Researcher: The target is late competence development protein ComFB from Methylomonas.

Target sequence: MFDICNYYEQLVTDQLWQLKEQSEETLPPSFLMDVACLALNSLPNCYVRNLVDKGAGMTEKEHQDMRDAAMKAIEQAILVVNRHPHDARDE

Starting minibinder: MSLKELYDKLYDYFEIGNFETEVFKFLSVRQRDENTLVVIFEVLGMPSPAYLYIFLEKEDGEFKYYVRPLNAPGLKEEDTKRLAKEVLSVMN

The predicted pose of the binder on its target:
Amino acid sequence: MFDICNYYEQLVTDQLWQLKEQSEETLPPSFLMDVACLALNSLPNCYVRNLVDKGAGMTEKEHQDMRDAAMKAIEQAILVVNRHPHDARDE
Amino acid sequence: MSLKELYDKLYDYFEIGNFETEVFKFLSVRQRDENTLVVIFEVLGMPSPAYLYIFLEKEDGEFKYYVRPLNAPGLKEEDTKRLAKEVLSVMN
């Protein structure tokens, strides 16, 4: 079993959780998962063996650049998912 | 105060003191570069492993700080501010 993490997965998941909590509408889990997959597939890979070490080693500018890239990827993914919604959503 | 002096004070207070509250557990203090220390805490009570970094950057003879949560949805700003105040109090 490989114990490898993708730092962008943590950023995307965190930002989507915040979107869910701030939305007045209930966002179905299937929508959030579709958005996460599309966003992650559009981002470069950032595999690390230790998320804590990666985070500790980044300057604030480096981290903000990654957060900005993740947010942009999420925004684009939302547009795509809204154009091609699933036949049914989790509720 | 030098980075080494601050590092030693932080280590004594948090590592030797085995610091843990209801919200935060100390993990480590590290030097990221020649002007920056990072104090790392686990954020307790989260659905997945969660962390808070407190960066202490030396600029013009003074330390400034900023914080960065990792995977810590729902972490309250007031809890973060209280922890940061405690970290800064080590300088005194």
């Amino acid at each position: 079993m490989f114990d490898i993490c993708n730092y962008y997965e943590q950023l995307v998941t965190d930002q989507l959780w915040q979107l869910k909590e701030q939305s007045e509408e209930t966002l179905p889990p299937s929508f959030l998962m579709d958005v996460a997959c599309l966003a992650l597939n559009s981002l470069p890979n950032c595999y690390v063996r230790n998320l804590v070490d990666k985070g500790a080693g980044m300057t604030e500018k480096e981290h903000q650049d990654m957060r900005d890239a993740a947010m942009k990827a999420i925004e684009q993914a939302i547009l795509v998912v809204n154009r091609h919604p699933h036949d049914a959503r989790d509720e | 105060m030098s980075l080494k002096e601050l590092y030693d004070k932080l280590y004594d207070y948090f590592e030797i003191g085995n610091f843990e509250t209801e919200v935060f557990k100390f993990l480590s203090v590290r030097q990221r570069d020649e002007n920056t220390l990072v104090v790392i805490f686990e954020v307790l009570g989260m659905p997945s492993p969660a962390y808070l970094y407190i960066f202490l950057e030396k600029e013009d003879g003074e330390f400034k700080y900023y914080v960065r949560p990792l995977n810590a949805p729902g972490l309250k700003e007031e809890d973060t501010k209280r922890l940061a105040k405690e970290v800064l109090s080590v300088m005194n």

Modeller: All structures here, and all effects on binding, are computed rather than measured.

Researcher: What happens with R68H and A72Q in the binder?

Modeller: The pair is predicted to weaken binding. R68, on strand 4, hydrogen-bonds to target H63 and the backbone of target G55, M58 and T59, and forms a salt bridge with target E60. Loop residue A72 only grazes target D14. Histidine probably cannot match arginine's reach, but the variant has no reliable bound structure to confirm that. The starting design remains the parent.

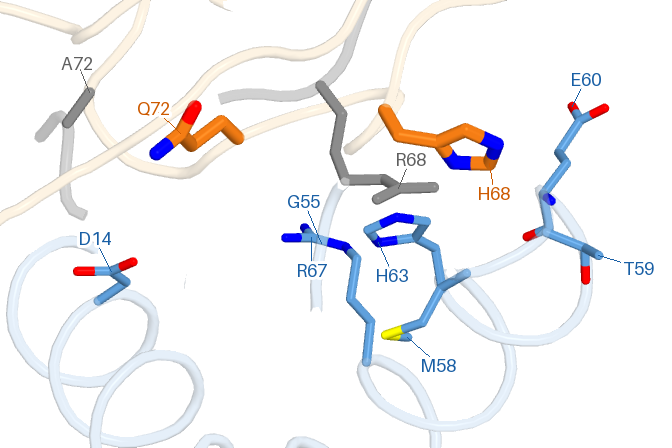
R68H and A72Q near target D14, G55, M58, T59, E60 and H63, with old side chains gray, new ones orange and target residues blue. Only one of the repeated predictions is pictured each time, with dashes for its possible hydrogen bonds; the description keeps to bonds found in a majority of the models.

Researcher: What about R32K with R68E?

Modeller: Predicted binding is reduced, so the parent stays. R32, on strand 1, lies against target G57 and T59 and hydrogen-bonds to the backbone of target M58. Lysine keeps the charge but lacks arginine's flat guanidinium group, while glutamate reverses the charge at 68. The variant's placement is uncertain, and either substitution could be responsible.

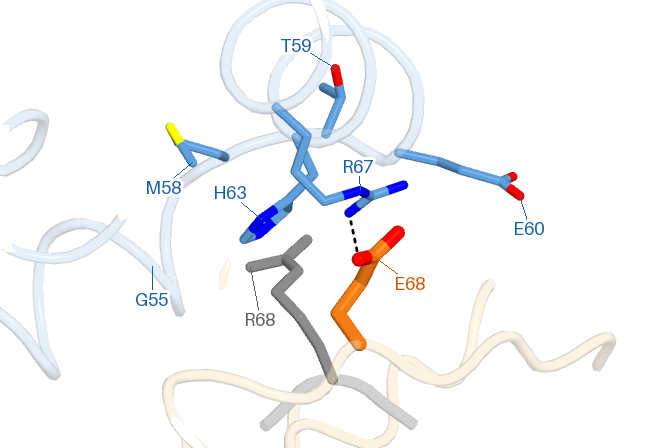
R68E beside target G55, M58, T59, E60, H63 and R67.

Researcher: And Y51M with P73F?

Modeller: Predicted binding is essentially unchanged, and neither is kept. On strand 3, methionine touches target V52 as tyrosine did. In the loop, F73 retains proline's contact with target W17 and also reaches target D14. Binder Y66 loses its hydrogen bond to the backbone of target E60, so small gains and losses may cancel.

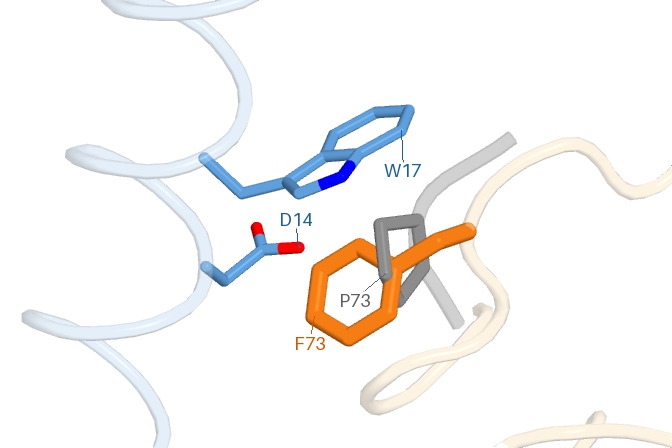
P73F with target D14 and W17.

Researcher: How does R32K fare alongside R68L?

Modeller: The predicted effect is negative, leaving the parent in place. Leucine's side chain cannot make the hydrogen bonds or salt bridge of R68, and lysine may fit the target's M58 and T59 loop less well than R32. Both ideas are inferences, since the new contacts cannot be assigned.

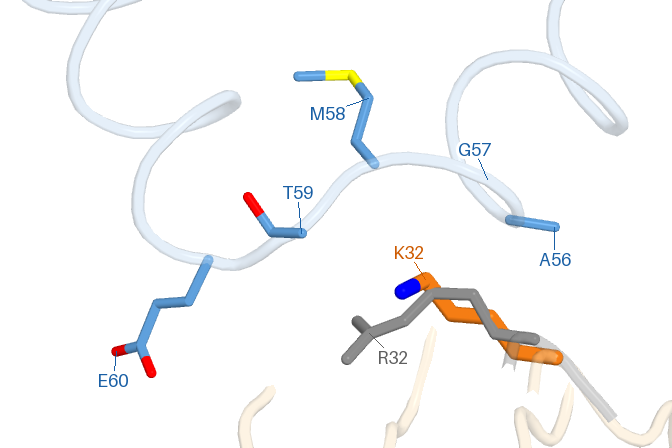
R32K beside the target stretch from A56 to E60.

Researcher: What do Y53W and R68E do together?

Modeller: They are predicted to strengthen binding, and this design becomes the parent. On strand 3, W53 covers target V52, G55 and A56 as tyrosine did, keeping the hydrogen bond to the V52 backbone but losing that to L51. A broader ring plausibly suits the surface left open by small glycine and alanine residues.

E68 gives up arginine's polar network, stays against target H63 and forms a salt bridge with target R67. Binder F55 also gains contact with target H63, and the backbone of binder N71 bonds to target D14. Since R68E fared differently with R32K, its partner substitution evidently matters.

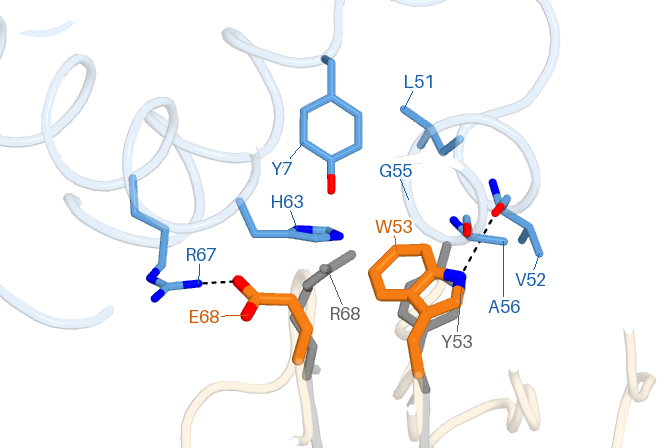
Y53W and R68E among target L51, V52, G55, A56, H63 and R67.

Researcher: From that parent, what follows from W53N and A72H?

Modeller: Predicted binding is greatly reduced, and both are dropped. No dependable complex emerges. A72 only skims target D14, whereas W53 covers the target helix around G55, so replacing the ring with a small polar group is the likelier cause. The bulkier histidine could contribute too.

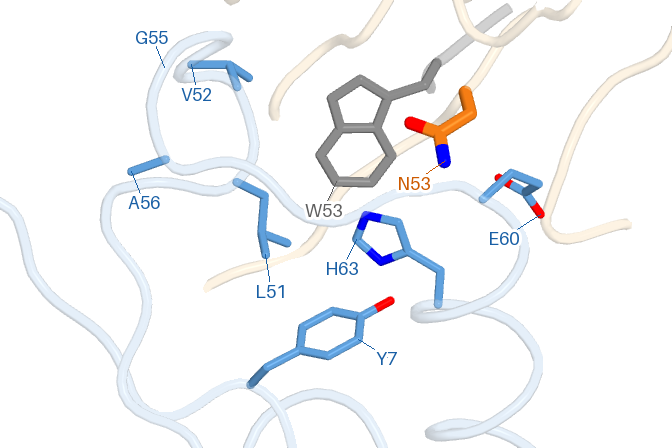
W53N facing target L51, V52, G55 and A56.

Researcher: What about V38L and N71L?

Modeller: They are expected to reduce affinity sharply, so the parent stands. V38, on strand 2, rests on target A56, where a longer side chain might crowd the fit. N71 hydrogen-bonds to target Q10, which leucine's side chain cannot do. Without a trustworthy structure for the variant, the cause stays open.

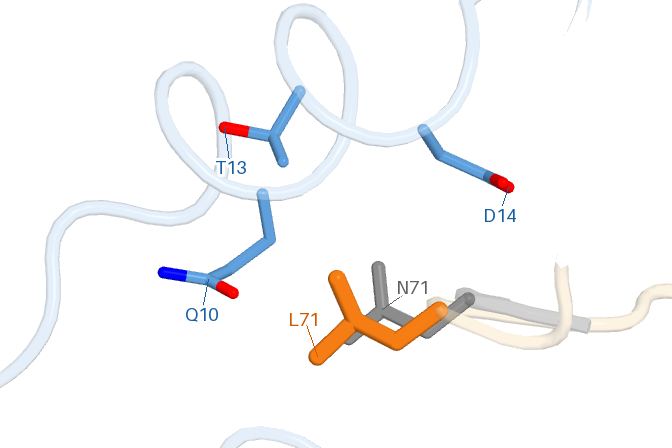
N71L near target Q10, T13 and D14.

Researcher: And binder Y7F with T36V?

Modeller: The predicted effect is about neutral, and neither carries forward. Position 7 is on helix 1 and position 36 on strand 2. Each loses a hydroxyl, but neither has a lasting contact with the target before or after.

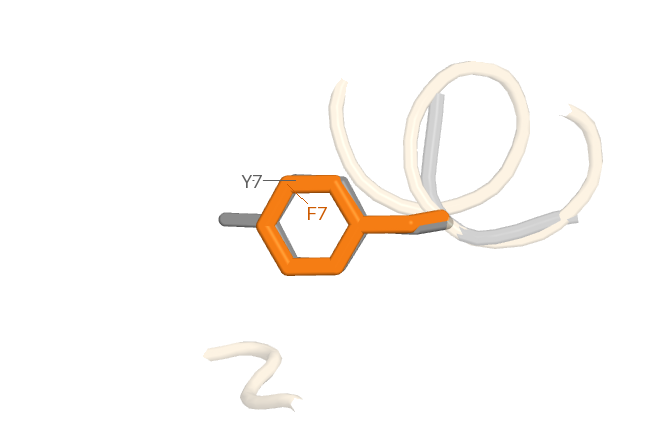
Binder Y7F, with no target residue close enough to draw.

Researcher: How do F55Y and E68L compare with the parent?

Modeller: They are predicted to weaken binding greatly and are discarded. F55, on strand 3, sits against target A56 and H63, and an added hydroxyl may be awkward there. Leucine at 68 removes the charge that pairs with target R67. The binding arrangement becomes uncertain, so neither explanation is established.

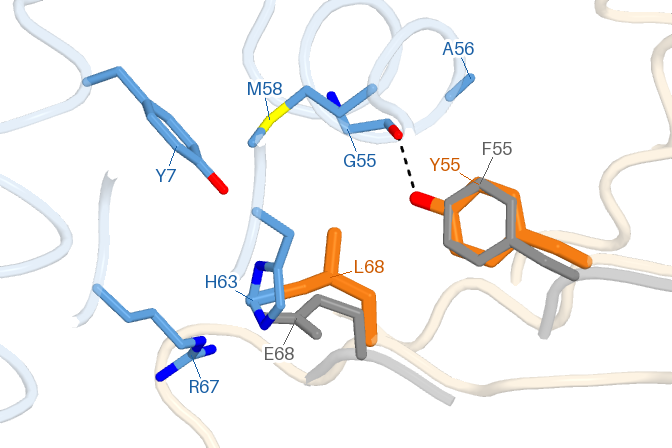
F55Y and E68L near target A56, M58, H63 and R67.

Researcher: What if the substitutions are F55A and P73A?

Modeller: Predicted binding stays about the same, and the parent is retained. A55 has no persistent target contact, and A73 touches target Q18 where proline touched W17. Binder Y66 gains a hydrogen bond to the backbone of target M58. Neither F55 nor P73 appears essential, although the new contacts may compensate for their loss.

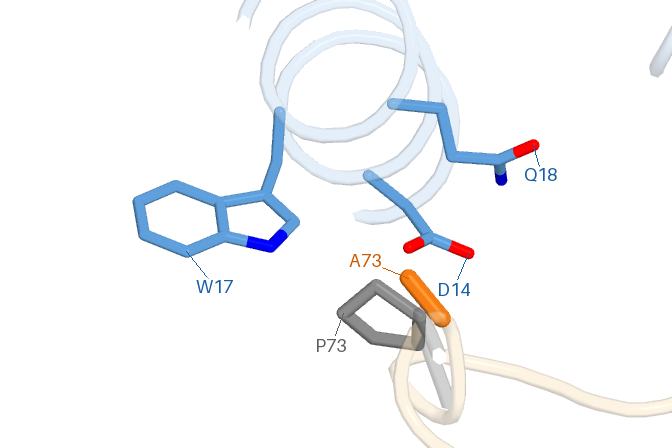
P73A with target D14, W17 and Q18.

Researcher: What comes of V38K and P73D?

Modeller: The predicted effect is strongly negative, so neither stays. Both put charges where nonpolar side chains met the target, at its A56 and W17 respectively. Burying lysine would be costly, and aspartate might repel target D14. That is chemical reasoning only, as the variant cannot be placed reliably.

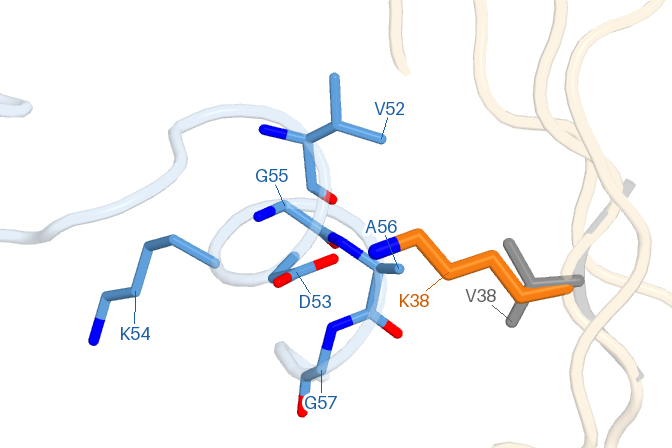
V38K laid onto the earlier design's pose, beside target V52 through G57.

Researcher: What about W53F with E68R?

Modeller: This design is expected to reduce affinity and is set aside. F53 still covers target V52, G55 and A56, but has no ring NH to bond to the V52 backbone. R68 regains hydrogen bonds to the backbone of target G55, M58 and T59, while the salt bridge to target R67 disappears. Binder F55 also leaves target H63. The recovered bonds apparently do not offset these losses.

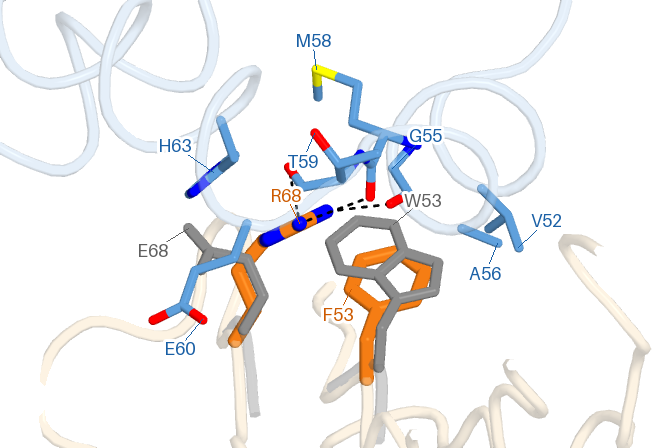
W53F and E68R with target V52, G55, A56, M58, T59 and H63.

Researcher: And I40V with W53Y?

Modeller: Predicted binding is much reduced, so the parent holds. V40, on strand 2, still touches target V52. Y53 covers the same patch as tryptophan but bonds to the backbone of target L51 instead of V52. Binder R30 gains contact with target A56, while binder N71 loses its backbone bond to target D14. Shrinking both side chains may loosen the fit around target V52, though the contacts hardly explain so large a drop.

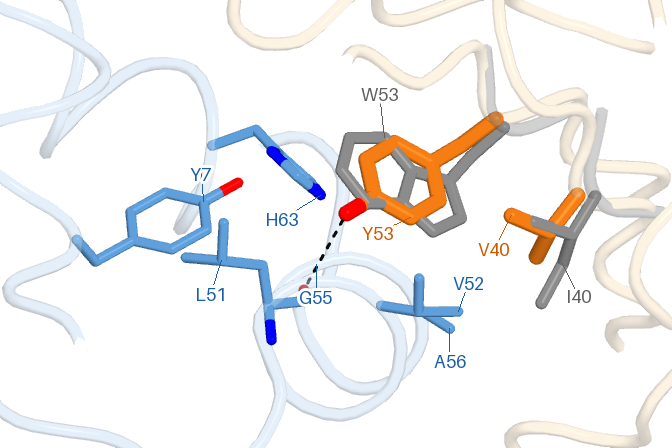
W53Y and I40V around target L51, V52, G55 and A56.

Researcher: How does F55D with E68R turn out?

Modeller: It is predicted to weaken binding and is not adopted. D55 loses the ring's contacts with target A56 and H63 and just brushes target E60. R68 bonds to target H63 and the backbone of target G55 and M58, and binder R32 gains packing against M58, but the salt bridge to target R67 is gone. Since the design containing F55A was tolerated, the new acid or the lost salt bridge seems more important than the missing ring.

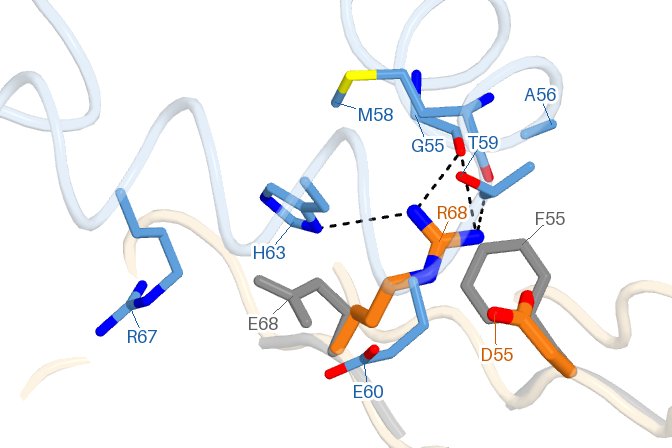
E68R and F55D near target G55, A56, M58, E60, H63 and R67.

Researcher: What do Y66H and N71G do?

Modeller: They are expected to enhance affinity, making this design the new parent. H66, on strand 4, stays against target E60 without tyrosine's hydrogen bond to its backbone. G71 loses the bond to target Q10 but keeps its backbone bond to target D14, which binder P73 now touches too. Glycine's flexibility may let the loop settle more comfortably, although the two substitutions cannot be credited separately.

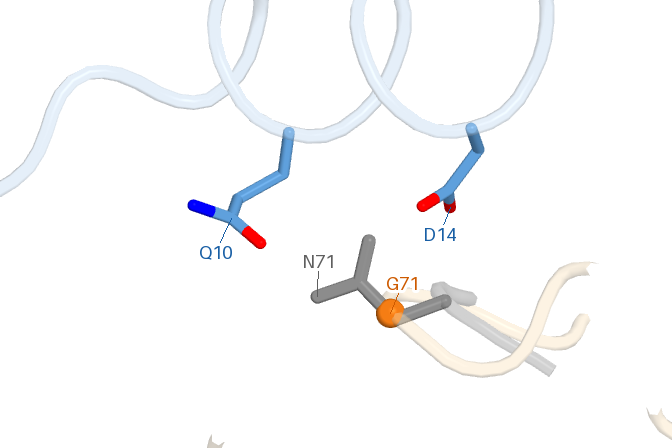
N71G beside target Q10 and D14.

Researcher: What about W53S with F55W?

Modeller: Predicted binding falls steeply, and both are rejected. Serine is too small to replace W53 across target V52, G55 and A56. Tryptophan at 55, where phenylalanine met target A56 and H63, apparently cannot make up for that and might itself crowd the site. How this variant would sit is unresolved.

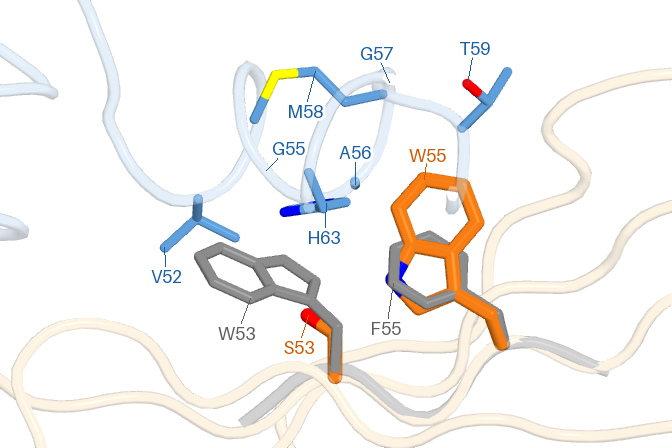
W53S and F55W laid onto the earlier design's pose, near target V52, G55, A56 and H63.

Researcher: And D12E with P69A?

Modeller: The predicted effect is positive, and this design takes over as parent. Neither position 12 on helix 1 nor position 69 on strand 4 consistently touches the target, before or after, so contacts do not explain the gain. Removing proline could relax the backbone between binder E68 and L70, but that is conjecture.

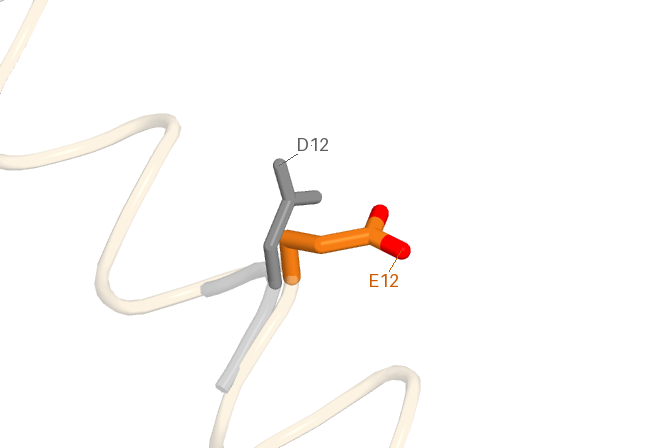
Binder D12E, with no target residue near enough to show.

Researcher: What happens with R32Y and H66N?

Modeller: They are expected to reduce affinity greatly, so the parent stays. Y32 spreads over target A56 through T59, and its hydrogen bond goes to the backbone of T59 instead of M58. N66 scarcely reaches target E60. Binder V38 loses target A56, and binder P73 loses the contact it has in the parent with target Q18. The tyrosine may gain local contact while shifting the wider interface, though H66N could share the blame.

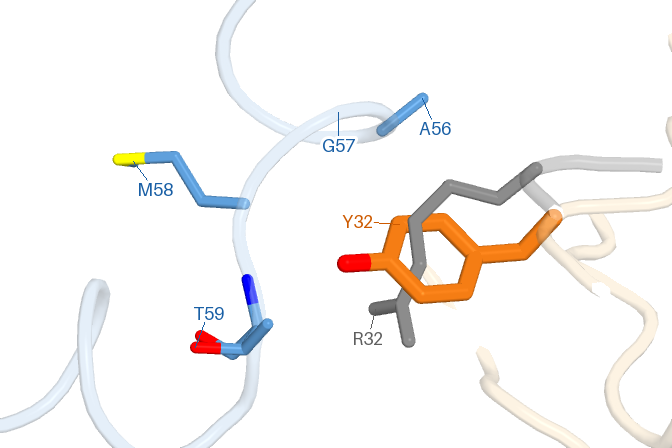
R32Y against target A56, G57, M58 and T59.

Researcher: What about H66Y and G71N?

Modeller: Predicted binding is greatly reduced, and the reversions are not kept. Y66 recovers its hydrogen bond to the backbone of target E60, and N71 its bond to target Q10, but binder P73 loses target D14 and Q18. This supports the inference that the loop's fit matters more than those hydrogen bonds.

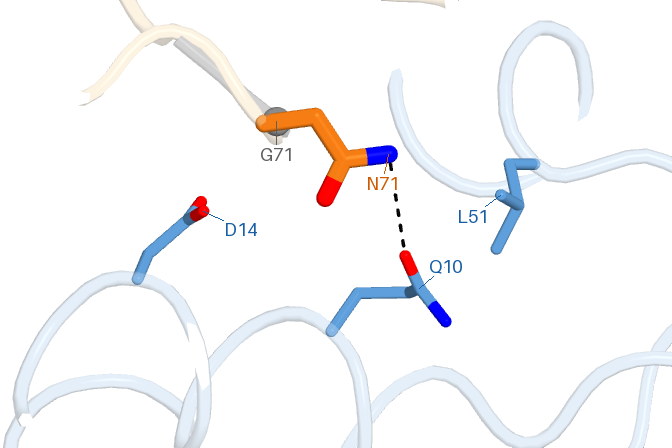
G71N near target Q10, D14 and L51.

Researcher: Which design is best overall?

Modeller: The one carrying D12E, Y53W, Y66H, R68E, P69A and N71G. Its predicted binding is far stronger than that of the starting design, and its interface is modelled with confidence.

Final sequence: MSLKELYDKLYEYFEIGNFETEVFKFLSVRQRDENTLVVIFEVLGMPSPAYLWIFLEKEDGEFKYHVEALGAPGLKEEDTKRLAKEVLSVMN

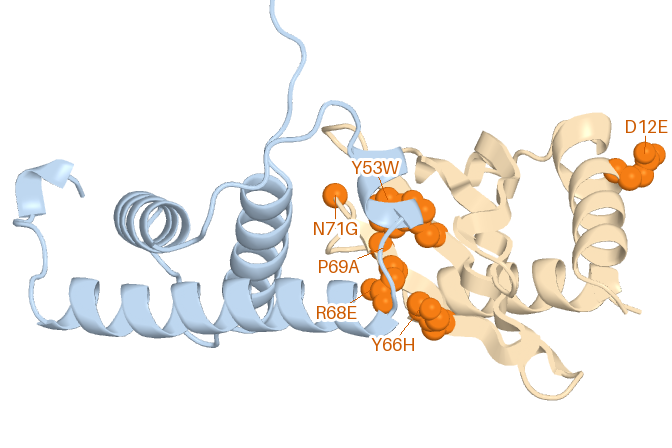
The whole final complex, with the target pale blue, the binder pale orange and side chains that differ from the start as orange spheres.

Researcher: So what does this target want from a binder?

Modeller: The predictions favor a nonpolar surface over target V52, G55 and A56. Tryptophan at binder position 53 supplies a broad ring and a hydrogen bond to the target backbone, supported by binder V38, I40 and Y51. Binder L70, never varied, lies against target Y7, Q10, L11 and L51.

Around that core, they favor arginine at 32 for the backbone of target M58, glutamate at 68 for target R67, and histidine at 66 against target E60, paired with glycine at 71 near target D14. Binder R30, also never varied, forms a salt bridge with target D53. Binder F55 and P73 add packing but tolerate alanine together, and E12 with A69 seems to help indirectly.

The predictions argue against small polar residues at binder position 53, charges at the nonpolar contacts 38, 55 and 73, and replacing R32 or E68. They also caution against adding hydrogen bonds at the expense of fit. Because the substitutions came in pairs, each single-position preference remains an inference.